User: What is the target?

Model: It is an immunity repressor, or possibly one domain of it. The site lies toward its C-terminal end, where helices present leucines and alanines beside an acidic tail.

User: Here is the target sequence: MRRKLQDARIAAELTQAQAGALIGKTQSHYGKVERGLIGLSADEALVLCNRLNISLADLLEIEAEPSD

And the starting 77-residue minibinder: SALERIAEATIDRAIAKRYISPSQRESTREFLLGVIRKIEGRGWSQPELIRAMLVIGEEVIEAAKAMAEERARLANQ

Structure prediction before any mutation:
């Protein structure tokens, strides 16, 4: 499950069908992406980052640990 | 590698701007090397990996800047 991507979609008040349309995909395809069952191309990931206002690190589920 | 050079340039910039201290260099490097390992497994082309690394590098700079500004704000209380 790509939880941060899901949270960003909900915060943007979009359905999975609407989010899928942002990258030219069906609701079913996008739903699988959000569940982590299939991947995204780099271009698709960047479109979602821009449209959903989520960082690429968060979309990829990369935890930030740089601190004192 | 090109990705590692981007990581080092990101760290150097953050230190030069004083967003992080030199003592944070190693932890920041470990984070960015972790990013490289995770994105290299996604089947993206080298140009796509470079673009992704540049984007993530800017996200790290912005996060470091925000933390430095918060530290400065608290120090003035």
């Amino acid at each position: 499950m790509r939880r941060k991507l899901q949270d960003a979609r909900i915060a943007a008040e979009l359905t999975q069908a609407q989010a899928g349309a942002l990258i030219g995909k069906t609701q079913s395809h996008y739903g699988k992406v959000e569940r982590g069952l299939i991947g995204l191309s780099a271009d698709e990931a960047l479109v979602l980052c821009n449209r959903l206002n989520i960082s690429l690190a968060d979309l990829l589920e990369i935890e930030a640990e740089p601190s004192d | 590698s090109a990705l590692e050079r981007i990581a080092e340039a990101t760290i150097d910039r953050a230190i030069a701007k004083r967003y992080i201290s030199p003592s944070q260099r190693e932890s920041t490097r470990e984070f960015l090397l972790g990013v490289i390992r995770k994105i290299e497994g996604r089947g993206w082309s080298q140009p796509e990996l470079i673009r992704a690394m540049l984007v993530i590098g800017e996200e790290v700079i912005e996060a470091a800047k925000a933390m430095a500004e918060e530290r400065a704000r608290l120090a003035n209380q």

How should I read the comparisons?

Model: Every structure is modelled, and every verdict on binding is a prediction drawn from that model, not a measurement. Each mutant is built on the best design so far, the incumbent, and compared with it.

User: Binder A63, in helix 3, has no steady target contact. What happens to binding with A63R?

Model: Predicted binding decreases, so A63 stays. The mutant has no reliable placement, and the contacts don't explain why.

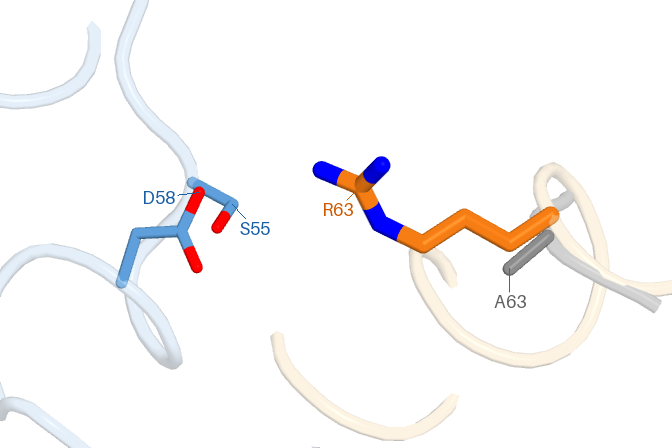
A63R overlaid on the earlier pose near target S55 and D58, with the old side chain gray, the new one orange and target residues blue. These views use one predicted model apiece and draw its polar contacts as dashes; the text counts only contacts that most of the models share.

User: Binder M67, in helix 3, grazes target P66. Is M67R worth it?

Model: Probably, yes. A gain in binding is predicted, making this the incumbent. Arginine also only grazes P66, but its charge may suit the acidic tail.

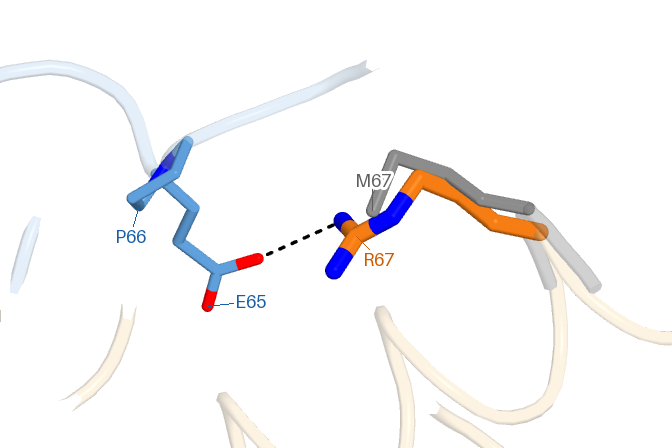
M67R beside target E65 and P66.

User: Binder K38, in helix 2, brushes target I62 and E63. After K38W, how well does it bind?

Model: Less well, by prediction, so K38 stays. Tryptophan rests on target I62, binder F31 trades I62 for target E63, and binder R67 reaches target E65. The bulky ring may be displacing its neighbour.

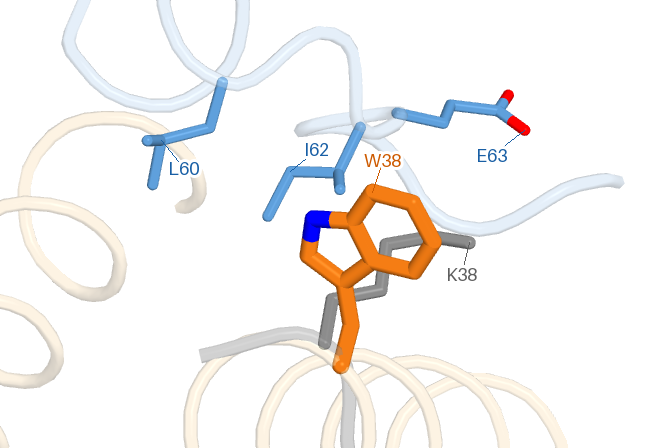
K38W with target L60, I62 and E63.

User: Binder loop residue W44 hydrogen-bonds to the target's L40 backbone and lies against its S41, A42 and L60. What does W44F do to the strength of the complex?

Model: It is predicted to weaken it, so W44 remains. No dependable pose emerges. Phenylalanine is smaller and lacks the indole NH, so it probably sacrifices both packing and the hydrogen bond.

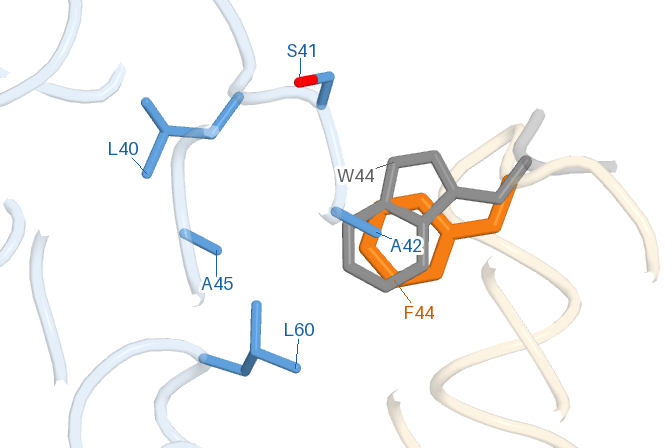
W44F among target L40, S41, A42 and L60.

User: In binder helix 3, V55 touches target L46 and L56, while V60 has no steady partner. Binder E59 touches target S55 and L56 and hydrogen-bonds to the backbone of target L56 and A57. Is V55D with E59Y and V60I better, worse or a tie?

Model: Far worse in the prediction, and none is kept. The binder finds no convincing position. Charge against leucines and loss of the backbone bonds are both plausible causes, but they can't be separated here.

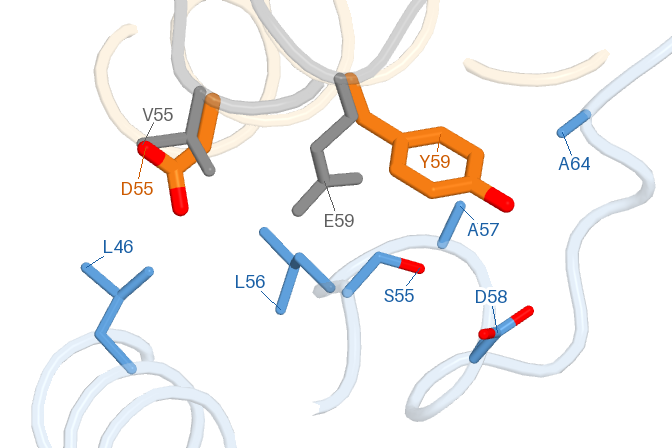
E59Y and V55D near target L46, S55, L56 and A57.

User: What happens with E59Q alone, at the residue making those backbone bonds?

Model: Predicted binding drops sharply, so E59 stays. There is no trustworthy pose. Target L56 and A57 begin a helix, where exposed backbone NH groups favor negative charge, so a neutral amide is probably a poor substitute.

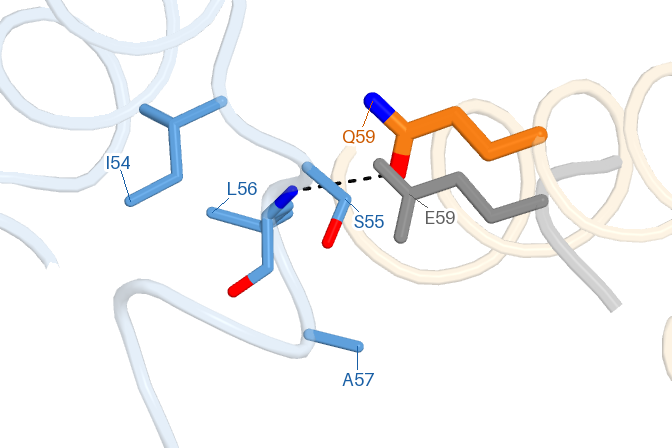
E59Q beside target S55, L56 and A57.

User: Binder I56, in helix 3, sits against the target's own L56. Is I56S worth it?

Model: Probably not; binding is predicted to fall steeply, and the incumbent stands. No clear docking results. Small, polar serine likely leaves the target leucine poorly covered.

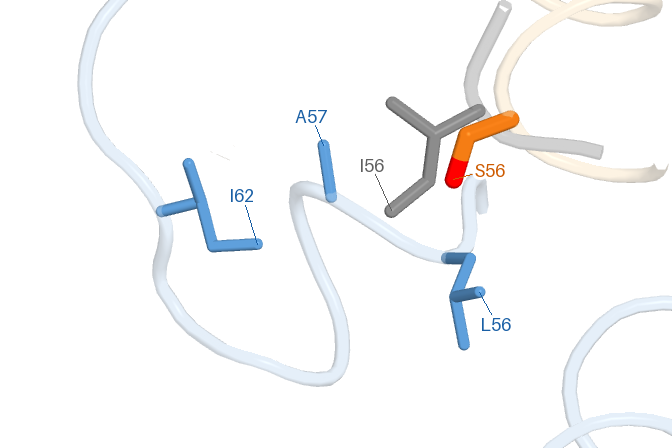
I56S near target L56, A57 and I62.

User: Back at binder E59, which caps that target helix, how well does E59V bind?

Model: Far less well, according to the model, so it is dropped. Its placement is uncertain, but valine's side chain cannot accept hydrogen bonds, which probably explains the loss.

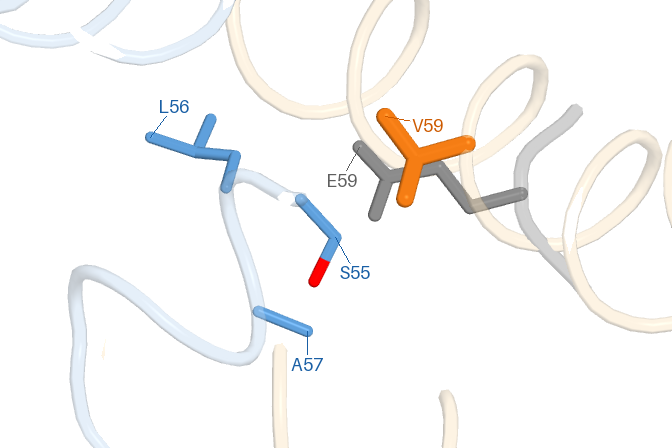
E59V facing target S55, L56 and A57.

User: What does I56L, at the binder's contact with target L56, do to the complex?

Model: It is predicted to strengthen it, and becomes the incumbent. The new leucine touches both target L56 and A57, although binder F31 loses target I62. Branching farther from the backbone may fit this nonpolar patch better.

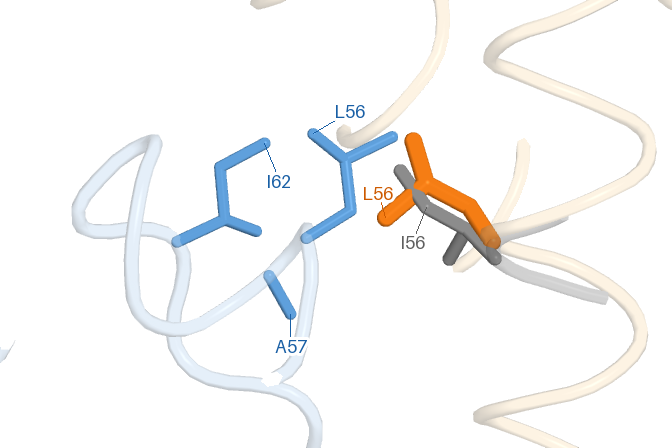
I56L with target L56, A57 and I62.

User: Binder W44 holds the target's L40 backbone and covers its S41, A42 and L60. Is W44R better, worse or a tie?

Model: Far worse, as computed, so tryptophan stays. The mutant has no settled pose. Arginine can donate hydrogen bonds, but its flexible, charged chain probably cannot replace the broad ring.

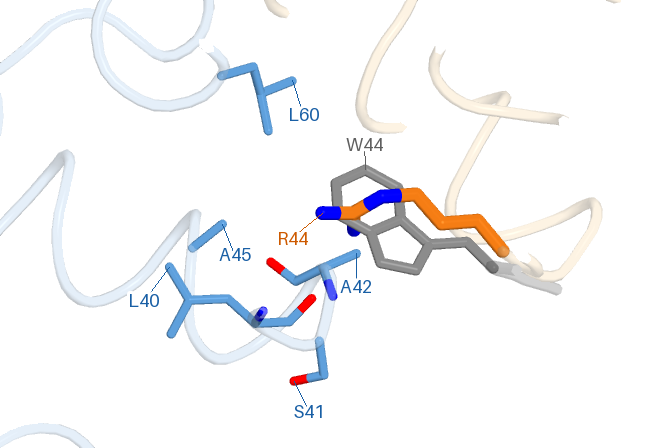
W44R overlaid on the earlier pose, near target L40, S41, A42 and L60.

User: What happens if E59S replaces the glutamate bonded to the target backbone?

Model: Expected binding decreases greatly, and E59 is retained. No reliable arrangement appears. Serine is polar, but probably too short and lacking the charge for this helix end.

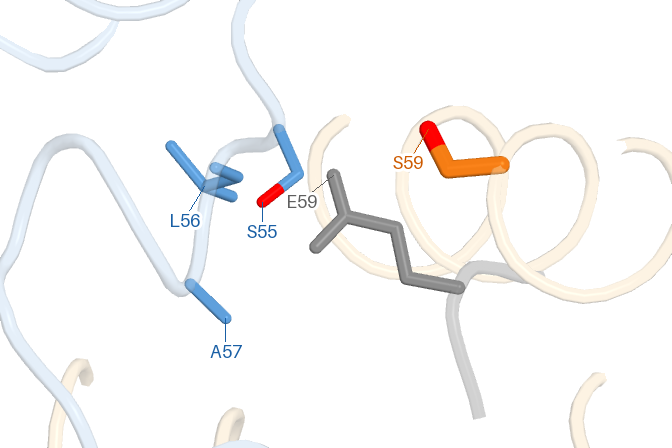
E59S near target S55, L56 and A57.

User: With I56L in place, binder E59 still bonds to target L56 and A57. Is E59Q worth it on this background?

Model: Probably not; predicted binding falls, so the incumbent holds. The pose shifts, with glutamine bonding to the backbone of target I54 and L56. Binder K38 gains a bond to the target's E63 backbone and binder I39 meets target L56 and L60, but binder W44 loses its hold on target L40 and S41. The new contacts apparently don't repay the losses.

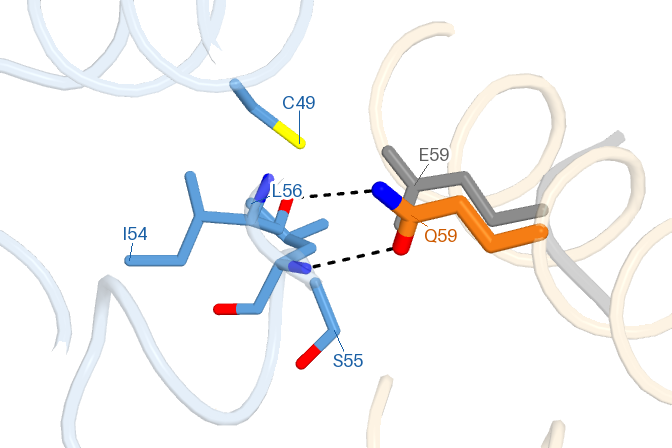
E59Q near target I54, S55 and L56, with the old binder overlaid on the new pose.

User: Binder K38 touches target I62. In helix 3, binder A52 grazes target L56, and binder L56 meets target L56 and A57. After K38R, A52I and L56M, how well does it bind?

Model: Less well, the prediction says, and none carries forward. Arginine adds a bond to the target's E61 backbone, isoleucine touches target A42, L46 and L56, and methionine keeps leucine's partners. These contacts don't explain the decline.

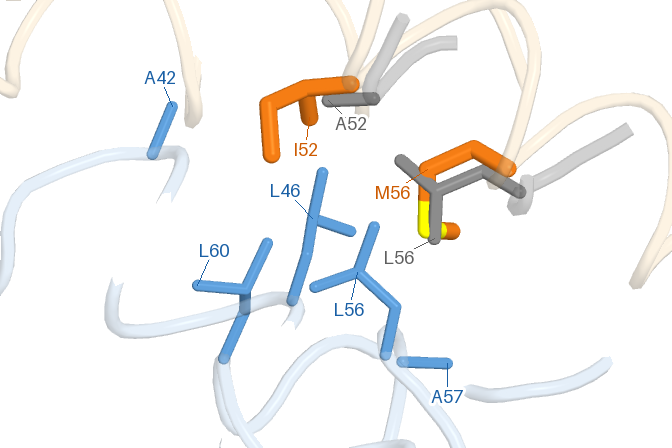
L56M and A52I among target A42, L46, L56 and A57.

User: Binder T28, in helix 2, has no lasting target contact. What does T28Y do to the complex?

Model: It strengthens the modelled complex and becomes the incumbent. Tyrosine reaches target P66. Aromatic rings sit well against proline, so this probably extends the interface along the tail.

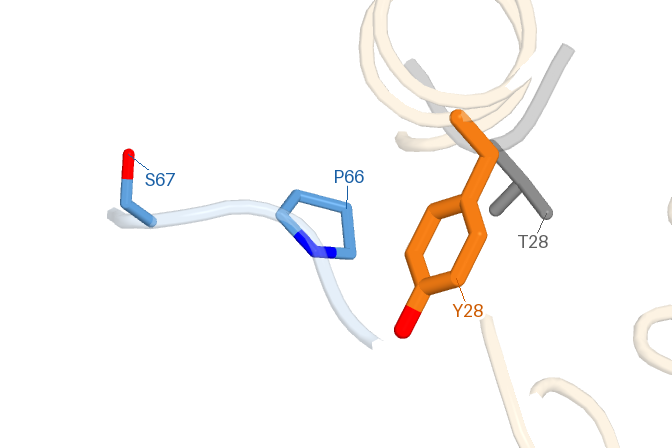
T28Y beside target P66 and S67.

User: Binder A52 brushes target L56, binder E59 caps the target helix, and binder R67 now forms a salt bridge with target E65. Is A52Y with E59R and R67K better, worse or a tie?

Model: Far worse by prediction, so all are discarded. No credible pose is found. Reversing the charge at binder position 59 is a likely contributor, though tyrosine's bulk or lysine's shorter reach could also matter.

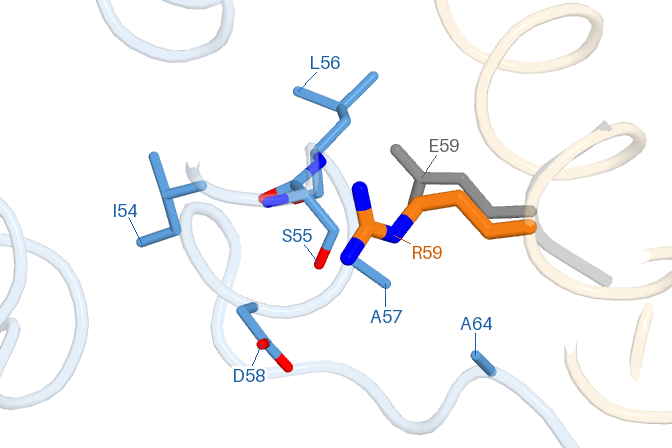
E59R overlaid on the earlier pose, near target S55, L56, A57 and D58.

User: In binder helix 2, F31 lies along target E63 through P66, while R42 touches target L60, bonds to its backbone and sits near target R2. Binder E59 still caps the helix. What happens with F31L, R42F and E59D?

Model: Predicted binding increases, and all three join the incumbent. Leucine keeps the tail contacts, and aspartate keeps the backbone bonds to target L56 and A57. Phenylalanine rests on target L60, giving up the hydrogen bond but removing a like charge near R2.

Elsewhere, binder V35 meets target I62, binder K38 bonds to the target's E61 backbone, binder V60 reaches target A64, and binder E48 is no longer close to target D43. Less repulsion with a preserved carboxylate may explain the gain, but no single mutation can be credited.

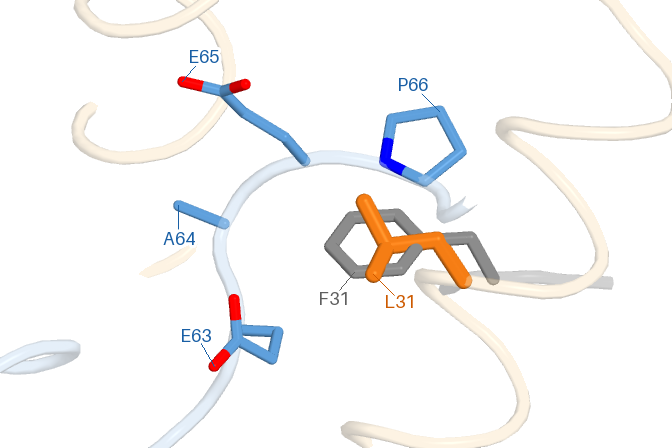
F31L along target E63, A64, E65 and P66.

User: Binder Y28 touches target P66, binder K38 holds target E61 and I62, and binder L56 meets target L56, A57 and I62. Are Y28V, K38V and L56Y worth it together?

Model: Probably not; a large fall in binding is predicted, and the incumbent stays. The mutant cannot be placed reliably. The valines may be too short and tyrosine too large, though their effects aren't isolated.

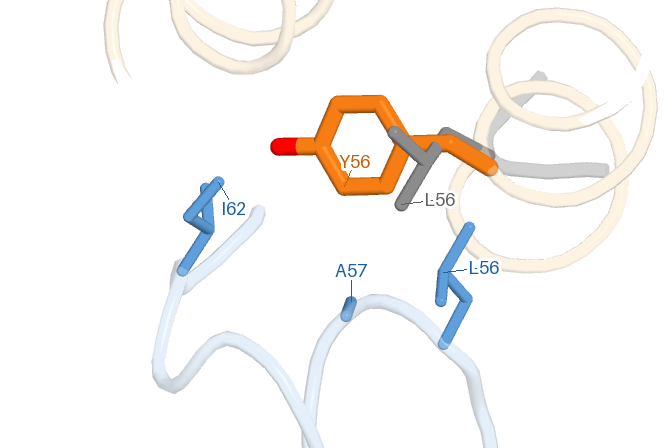
L56Y near target L56, A57 and I62.

User: Which design is best overall?

Model: The one carrying T28Y, F31L, R42F, I56L, E59D and M67R. It is predicted to bind far better than the start, with a confidently modelled interface.

Its sequence is: SALERIAEATIDRAIAKRYISPSQRESYRELLLGVIRKIEGFGWSQPELIRAMLVLGEDVIEAAKARAEERARLANQ

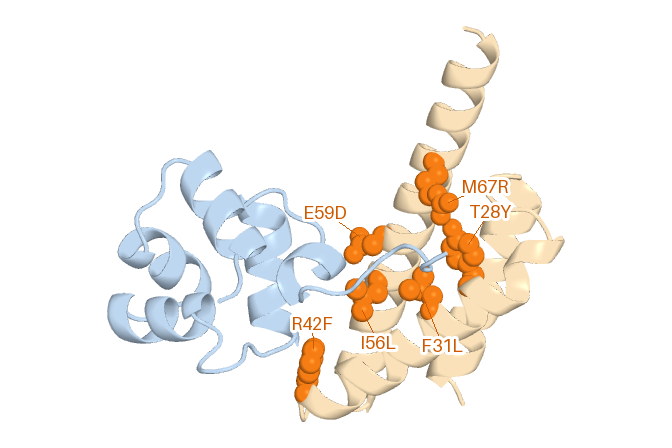
The final complex, with the target pale blue, the binder pale orange and side chains that differ from the start as orange spheres.

User: What does this target want from a binder?

Model: The predictions favor a carboxylate at binder position 59, aspartate or glutamate, facing the backbone of target L56 and A57. They also favor tryptophan at 44, combining broad packing with a bond to the target's L40 backbone. Medium aliphatic residues at binder 55 and 56 cover target L46 and L56, with leucine preferred at binder 56. Nearby, the best design sets F42 against target L60 and pairs R51 with target D43.

Along the tail, the favored binder has an aromatic at 28 for target P66, nonpolar residues at 31 and 35, lysine at 38 for target E61 and I62, and arginine at 67 for target E65.

The predictions argue against removing the charge at binder 59, putting phenylalanine or arginine at 44, or introducing serine at 56, tryptophan at 38 or arginine at 63. Charge at 55 and extra bulk at 52 or 56 are also suspect, though they appear only in combined mutants.